The target was a bacterial DUF2185 domain-containing protein.

Target sequence: MKLNDESDNKPVITTRYVLDANSLITYVVYDEDGDWQFFSDEDITESDACVVSVKQILELDDSLNELDLKPGQAAERSDADAPWQTIKQKSSRNNSFAEDDEN

Starting nanobody, numbered sequentially along the chain: EVQLLESGGGEVQPGGSLRLSCAASGFFFPYSIISWYRQAPGKQREWVSEIASYGDTYYAESVKGRFTISRDNAKNTLYLQMSSLRAEDTAVYYCAKISFFGRKGFVAHWGQGTLVTVKP

This is the structural model for those sequences.
């Protein structure tokens, strides 16, 4: 599913850091139910969650126009100039997207 | 409304086998991440096995080689095939729908459980 093909009024989840602090979006989830989440690098809890529209989130960052995810996928980037990299969600027990490094 | 309904529990002898089923409704089952948990009397609920959106399977060390998780998307049903059962496998078994908030997975919905008793 391309984010750009979603209805403008479809509700999506982001955080107060993205909306109120203009934090860079670095992590995107397209979940198994076809719903989108958009995050910055801050440590977050559910109390930080906000609901906006697809139109609103696309207005915050032009790079989001390139997103094309399947259900249960996520995308991440290291900074504003890095390309989005698609990853699968893994087991809930093994930190869902960490590469195995020694740590 | 999400529903998860377990069945197939019962009494077995040590070394026996059971197949648990979890009938799912109220969500798009084929891409869901679903787990089995169990709770023995007087113990905390513990994770047993999980099947991810694209079919990867994961097992607790204590059940590897004895338990097999699978799903049938046509029937919206999750399975746990248990073999070589031991007394320590006696527990109420729960299926659980996993959701993510960011990178953190959590149980969004629990089933009601099915009792497995392995006789001494």
């Amino acid at each position: 599913m391309k984010l750009n093909d979603e209805s403008d009024n479809k509700p999506v989840i982001t955080t107060r850091y993205v909306l109120d602090a203009n934090s860079l979006i670095t992590y995107v989830v397209y979940d198994e139910d076809g719903d989108w989440q958009f995050f910055s690098d801050e440590d977050i809890t559910e109390s930080d969650a906000c609901v906006v529209s697809v139109k609103q989130i696309l207005e915050l960052d032009d790079s989001l126009n390139e997103l094309d995810l399947k259900p249960g996928q996520a995308a991440e980037r290291s900074d504003a100039d890095a390309p989005w990299q698609t990853i699968k969600q893994k087991s809930s027990r093994n930190n869902s997207f960490a590469e195995d490094d020694e740590n | 409304e999400v529903q998860l309904l377990e069945s197939g529990g019962g009494e077995v002898q040590p070394g026996g086998s059971l197949r648990l089923s979890c009938a799912a409704s109220g969500f798009f089952f084929p891409y869901s991440i679903i787990s089995w948990y169990r709770q023995a009397p007087g113990k905390q609920r513990e994770w047993v096995s999980e099947i991810a959106s694209y079919g990867d399977t994961y097992y607790a060390e204590s059940v590897k080689g004895r338990f097999t998780i699978s799903r049938d998307n046509a029937k919206n049903t999750l399975y746990l095939q248990m073999s070589s059962l031991r007394a320590e496998d006696t527990a109420v078994y729960y299926c659980a729908k996993i959701s993510f908030f960011g990178r953190k997975g959590f149980v969004a919905h629990w089933g009601q459980g099915t009792l497995v008793t392995v006789k001494p």

Every structure and binding effect described here was computed, not measured.

The first variant made two mutations in the starting binder, the initial baseline: Ile34→Met in CDR1 and Gly105→Pro in CDR3. Ile34 had no stable contact with the target, and Gly105 only grazed target Ser92. The pair was predicted to enhance binding and became the baseline. Met34 made no lasting contact either, but Pro105 rested against target Ser91. The binder shifted, bringing its Phe100 against target Lys90 and Ser91, while its Glu50 lost hydrogen bonding to target Ser92. Proline may have stiffened CDR3 in a useful shape, although neither mutation was tested alone.

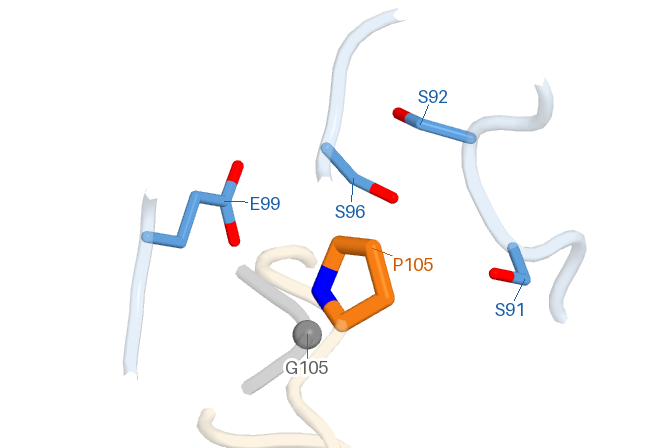
Gly105→Pro, with the old residue in gray, the new in orange, and target residues including Ser91 and Ser92 in blue. Here and below, any dashes link polar atoms that lie close in one sampled model; the text follows the consensus of the predictions, so the two can differ.

Ala52→Glu changed a CDR2 residue that had no steady partner on the target. Predicted binding was stronger than that of the baseline, and the mutation was carried forward. Glu52 found no partner either, but the pose moved, and binder Phe28 gained a backbone-to-backbone hydrogen bond with target Glu32 and packing against target Pro71. The benefit was presumably indirect.

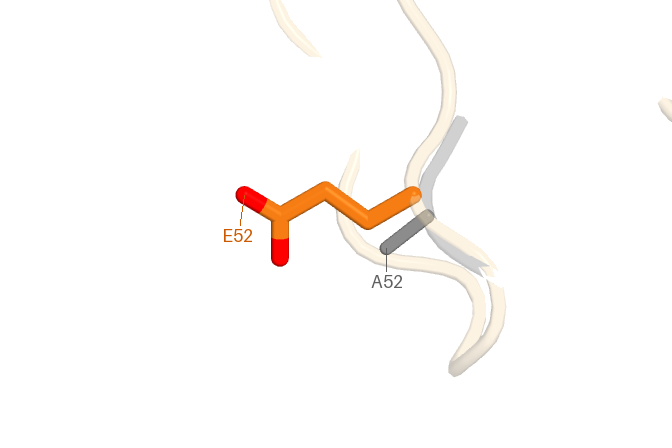
Ala52→Glu, with no target residue near enough to draw.

Gly102→Val and Phe106→Val both lay in CDR3. The backbone of Gly102 had hydrogen-bonded to target Gln37 and Gln89, whereas Phe106 had no lasting contact. Swapping in the valines left a far weaker predicted binder, and the baseline stood. The variant could not be placed reliably on the target. A branched side chain may not have fitted where glycine let the backbone approach closely, though losing Phe106 could also have disturbed the loop.

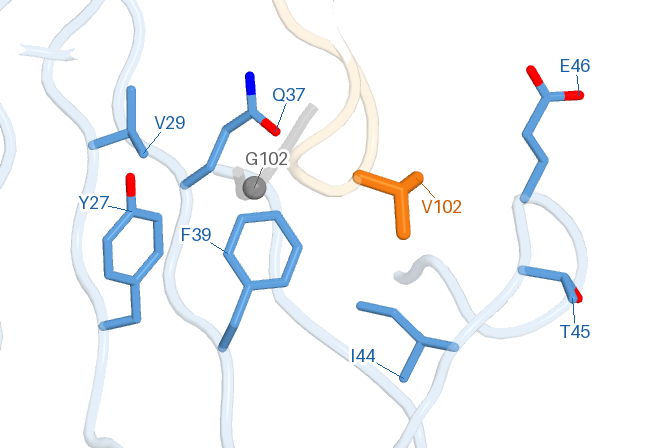
Gly102→Val near target Tyr27, Val29, Gln37 and Phe39.

Tyr31→Ala in CDR1 was paired with Ser99→Tyr in CDR3. Tyr31 had lain against target Pro71, and Ser99 had hydrogen-bonded to target Glu32. With these mutations, the binder was expected to bind much less tightly, so neither was kept. In a shifted pose, Ala31 still reached target Pro71 and also met Glu32, while Tyr99 bonded to target Gln37 instead. Either the loss of a ring at 31 or the added bulk at 99 could have been responsible.

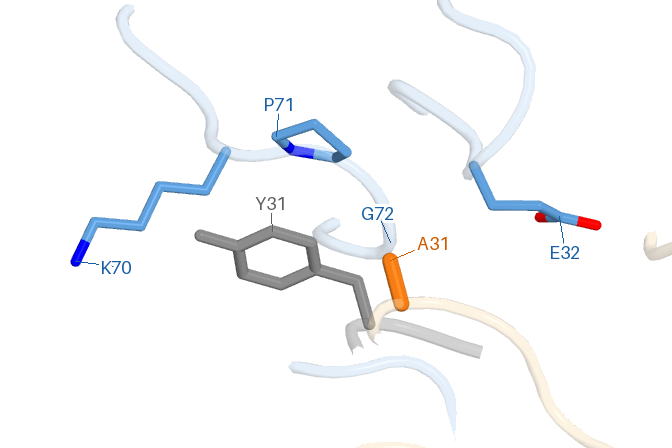
Tyr31→Ala beside target Glu32 and Pro71.

Gly102→Ile changed only the CDR3 glycine whose backbone bonded to target Gln37 and Gln89. The prediction was a large reduction in binding, and glycine stayed. No dependable pose emerged. Isoleucine, like valine, branches close to the backbone, so this position probably needed glycine's small size or its unusual range of backbone angles.

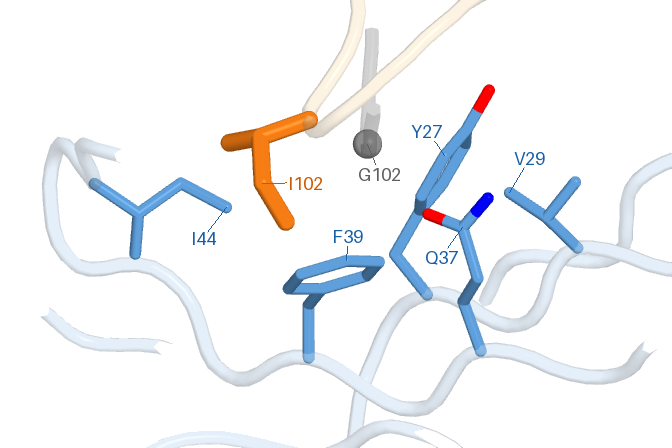
Gly102→Ile overlaid on the baseline pose, near target Tyr27, Gln37 and Phe39.

Phe28→Thr removed a CDR1 ring that lay against target Glu32, Asp33 and Pro71, from a residue whose backbone also bonded to that of Glu32. Computed binding was about on par with the baseline, which was retained. Thr28 merely brushed target Glu32, but the binder settled differently, with its Tyr31 against Glu32 and its Gln44 and Trp110 against target Phe97 and Ala98, respectively. These gains may have offset the loss. A residue with many contacts could evidently still be replaceable.

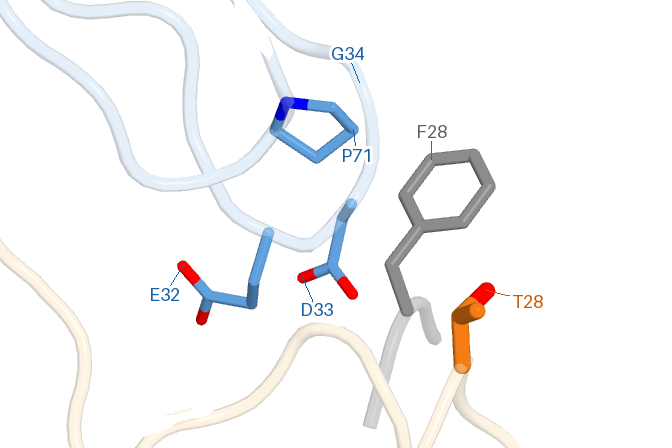
Phe28→Thr beside target Glu32, Asp33 and Pro71.

Phe28→Asn replaced the same ring, now together with Phe101→Ser in CDR3. Phe101 had nestled among target Phe39, Ile44, Thr45, Glu46 and Ala49. The swap gave a much weaker binder in the model and was dropped. Asn28 hydrogen-bonded to the backbone of target Glu32, but Ser101 only skimmed target Gln37, and binder Phe100 lost its backbone bond to that glutamine. Since position 28 had already tolerated losing its ring, the likelier cause was the emptying of the largely hydrophobic patch around Phe101.

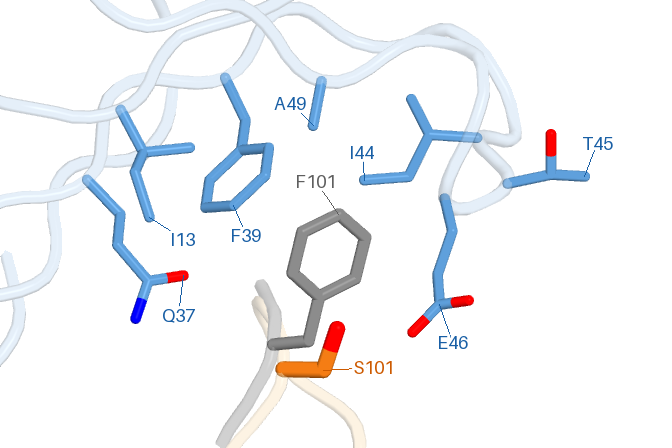
Phe101→Ser among target Gln37, Phe39, Ile44 and Ala49.

Ile98→Tyr and Arg103→Tyr put two new rings into CDR3. Ile98 had scarcely reached target Glu32, while Arg103 had lain along target Tyr27 and formed a salt bridge with target Glu76. With both tyrosines, the binder was expected to hold far less tightly, and the baseline remained. Tyr98 stayed marginal, and Tyr103 moved to target Lys90 and Ser92 as the pose changed. Losing the salt bridge was a plausible cost, but this variant could not separate it from the effect of Tyr98.

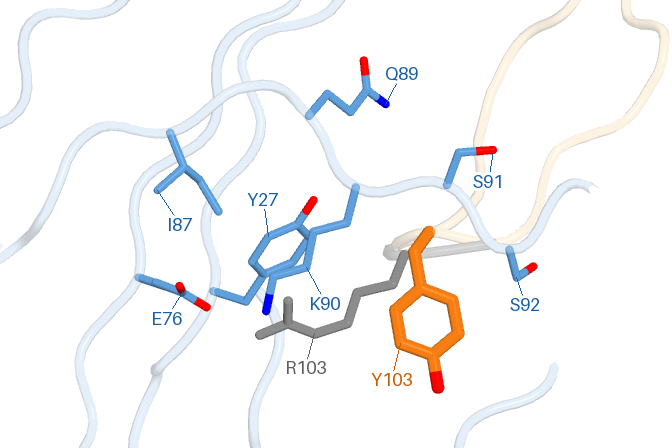
Arg103→Tyr with target Tyr27, Glu76, Lys90 and Ser92.

Gly26→Tyr and Ile33→Ala altered CDR1 residues with only glancing contacts, Gly26 to target Asp33 and Ile33 to target Gln89 and Ser91. The pair was predicted to reduce binding and was set aside. Neither new residue engaged the target steadily, and binder Phe28 came away from target Glu32 and Pro71. The mutations may have acted by reshaping CDR1.

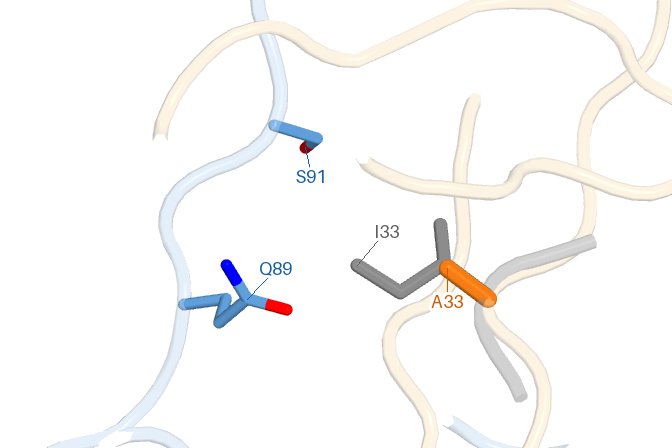
Ile33→Ala near target Gln89 and Ser91.

Lys97→Glu came with Phe100→His, both in CDR3. Lys97 had formed salt bridges with target Glu32 and Asp33. Phe100 had lain along target Gln89, Lys90 and Ser91, with its backbone bonded to target Gln37. Modelled binding was far weaker than that of the baseline, and both were discarded. There was no trustworthy pose to inspect. A negative charge facing two acidic residues would probably have been repelled, and the more polar histidine may have packed less well than phenylalanine.

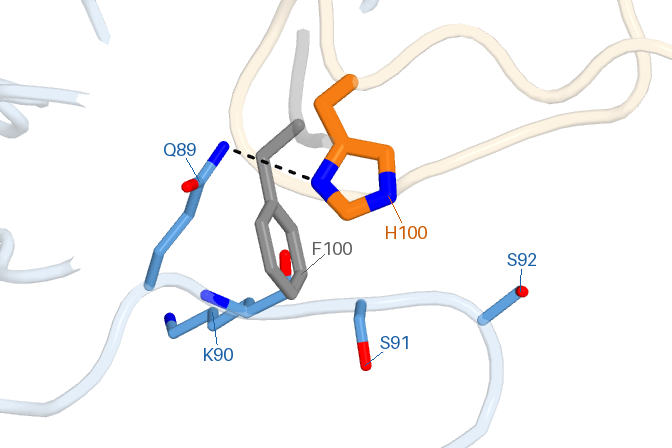
Phe100→His alongside target Gln89, Lys90 and Ser91.

Ser32→Asp in CDR1 was combined with Phe100→Arg. Binder Ser32 had sat against target Glu32, and Phe100 against the target stretch from Gln89 to Ser91. Swapping in these charges produced a much weaker predicted binder, which was not kept. Its position on the target was uncertain. Aspartate could have been repelled by target Glu32 and arginine by target Lys90, so either mutation might have done the damage.

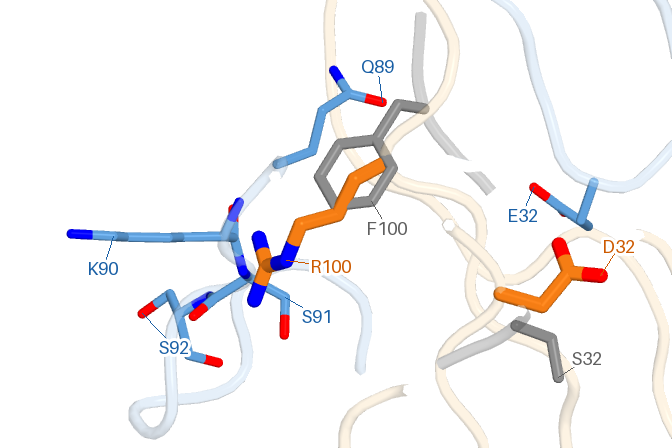
Ser32→Asp and Phe100→Arg overlaid on the baseline pose, with target Glu32 and Gln89 to Ser92.

Tyr58→Trp in CDR2 accompanied Lys97→His. Tyr58 had no stable contact in the baseline, while Lys97 bridged target Glu32 and Asp33. With this pair, the binder was expected to bind much less tightly, and the baseline held. Trp58 reached target Asn94, but His97 hardly met the two acids, and binder Ser99 lost its hydrogen bond to target Glu32. Histidine, shorter than lysine and mostly uncharged at neutral pH, probably could not replace the salt bridges, though a cost from Trp58 was not excluded.

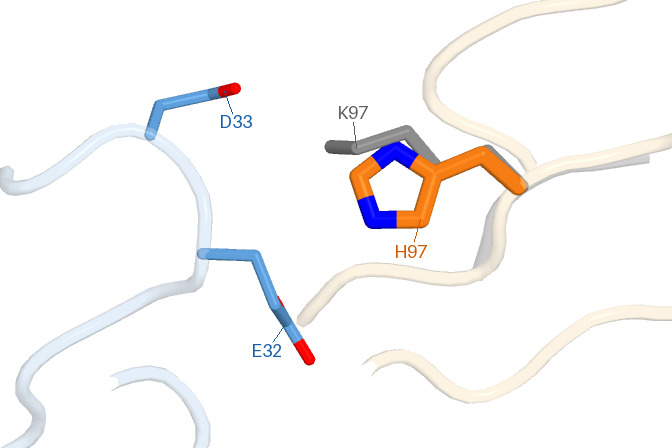
Lys97→His facing target Glu32 and Asp33.

Ser99→Pro and Phe100→Met changed CDR3 neighbors, the first bonded to target Glu32 and the second resting on target Gln89 to Ser91. The calculation indicated greatly reduced binding, so neither was adopted. No reliable complex was obtained. Proline would have removed serine's hydroxyl and constrained the backbone, while methionine offered no flat ring. All the Phe100 replacements had fared badly, but each came with a second mutation that could explain the loss.

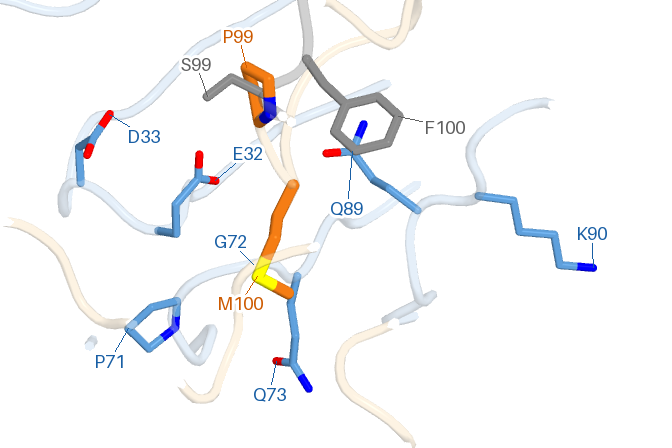
Ser99→Pro and Phe100→Met overlaid on the baseline pose, near target Glu32, Pro71, Gln89 and Lys90.

Phe28→Thr was next paired with Tyr31→Arg. Both CDR1 rings had touched target Pro71, and Phe28 also met target Glu32 and Asp33. Predicted binding was weaker than that of the baseline, which stayed in place. Arg31 still leaned on target Pro71, while Thr28 only grazed the two acids. Because Phe28→Thr alone had been roughly neutral, the loss pointed to Arg31, perhaps because an aromatic face suited the proline better than a flexible, charged chain.

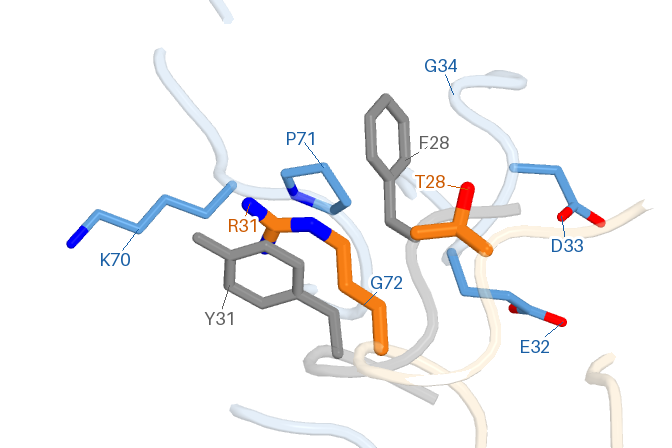
Phe28→Thr and Tyr31→Arg near target Glu32, Asp33 and Pro71.

Ile33→Leu in CDR1 was tested with Tyr58→Gln in CDR2. Ile33 had lightly touched target Gln89 and Ser91, and Tyr58 had no steady partner. The exchange left a weaker binder in the model and was not carried forward. Leu33 had no lasting contact, Gln58 met target Arg93, and binder Phe28 lost its backbone bond to target Glu32 and its contact with target Pro71. Together with the Ala33 variant, this suggested that isoleucine helped support CDR1, although neither replacement was isolated.

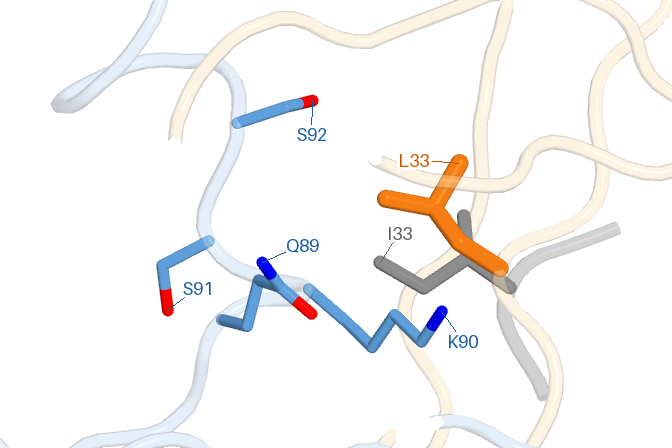
Ile33→Leu near target Gln89 to Ser92.

Phe28→Thr was then combined with Pro30→Ser, also in CDR1. Phe28 had contacted target Glu32, Asp33 and Pro71, while Pro30 had no persistent contact. With these mutations, the binder was expected to bind more tightly, and both entered the baseline. Thr28 just brushed target Glu32, Ser30 had no steady partner, and binder Tyr31 took over from binder Ser32 in packing against Glu32. Since Phe28→Thr alone had changed little, Ser30 appeared to make the difference, at least alongside Thr28. The contacts did not explain why, though removing proline may have relaxed the loop.

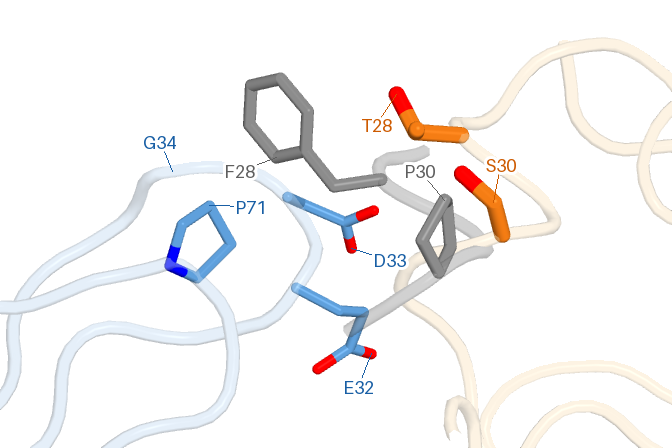
Phe28→Thr and Pro30→Ser near target Glu32, Asp33 and Pro71.

Ile98→Tyr was examined alone, at the CDR3 position that only skimmed target Glu32. It was predicted to reduce binding sharply, so isoleucine stayed. Tyr98 made faint contact with target Glu32 and Ser92, and binder Asp56 even gained a salt bridge to target Lys88. These contacts did not account for the loss, which may have come from crowding within the binder. The earlier result with two tyrosines therefore could not be assigned simply to the loss of Arg103.

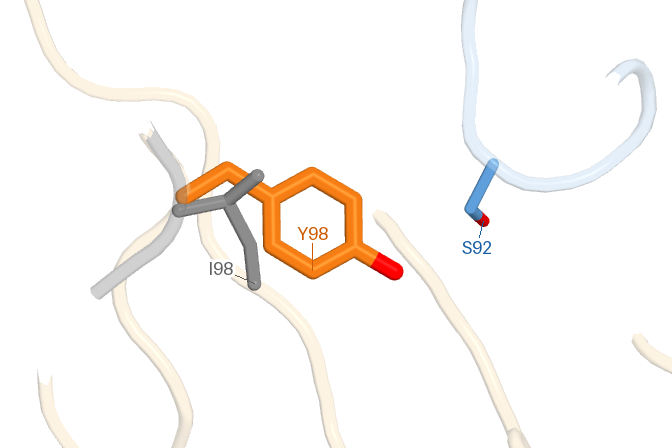
Ile98→Tyr near target Ser92.

Phe27→Val in CDR1 was joined by Pro105→Ile in CDR3. Phe27 had grazed target Asp33, and Pro105 had rested on target Ser91. Computed binding was far weaker than that of the baseline, and neither was retained. Val27 had no stable contact, and although Ile105 still met target Ser91, binder Phe100 no longer did. Proline may have helped position Phe100, or Phe27 may have supported CDR1 from within.

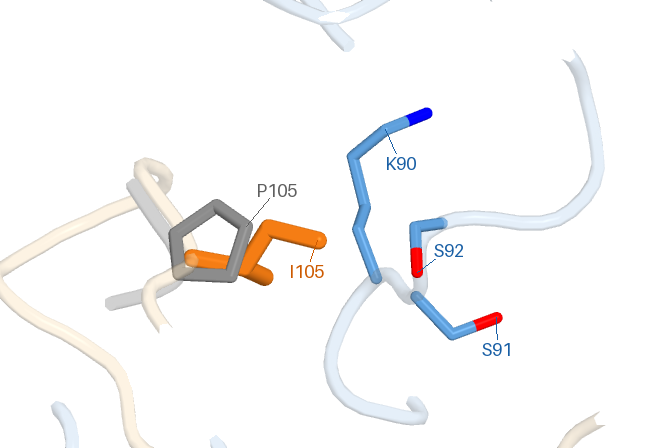
Pro105→Ile beside target Lys90, Ser91 and Ser92.

The best design overall carried Phe28→Thr, Pro30→Ser, Ile34→Met, Ala52→Glu and Gly105→Pro. It was predicted to bind far better than the starting nanobody, with a confidently modelled interface.

Final sequence: EVQLLESGGGEVQPGGSLRLSCAASGFTFSYSIMSWYRQAPGKQREWVSEIESYGDTYYAESVKGRFTISRDNAKNTLYLQMSSLRAEDTAVYYCAKISFFGRKPFVAHWGQGTLVTVKP

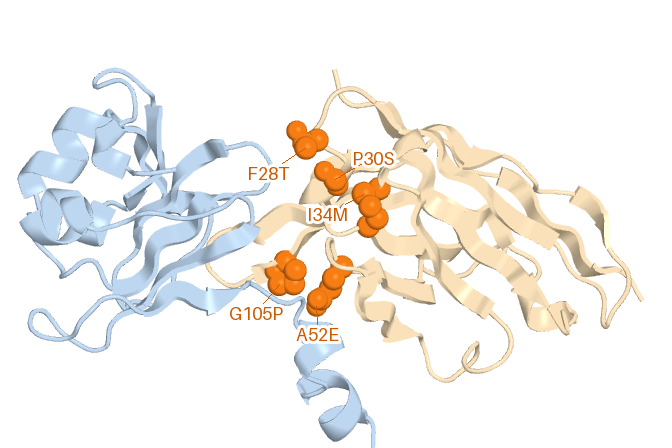
The final complex, with the target in pale blue, the binder in pale orange, and side chains that differ from the start as orange spheres.

The predictions favored a binder whose CDR3 carried the interface. On the polar side, that meant a long, positive lysine at 97 for target Glu32 and Asp33, a small hydrogen-bonding serine at 99 for Glu32, and glycine at 102 to bring the backbone up to target Gln37 and Gln89. For packing, it meant an aromatic ring at 100 along target Gln89 to Ser91 and another at 101 in the patch around target Phe39, Ile44 and Ala49. Binder Arg103 complemented target Tyr27 and Glu76, and binder Pro105 rested on target Ser91. Of these preferences, only glycine at 102 was tested by a single mutation, and the rest were inferred from paired mutations and contacts.

Around that core, the predictions favored an aromatic residue at binder position 31 against target Pro71, threonine and serine together at 28 and 30, and glutamate at 52, even though those last three had little or no direct contact. They argued against branched side chains at 102, tyrosine in place of Ile98, a small polar residue at 101, loss of the positive charge at 97, and acidic residues facing target Glu32 and Asp33.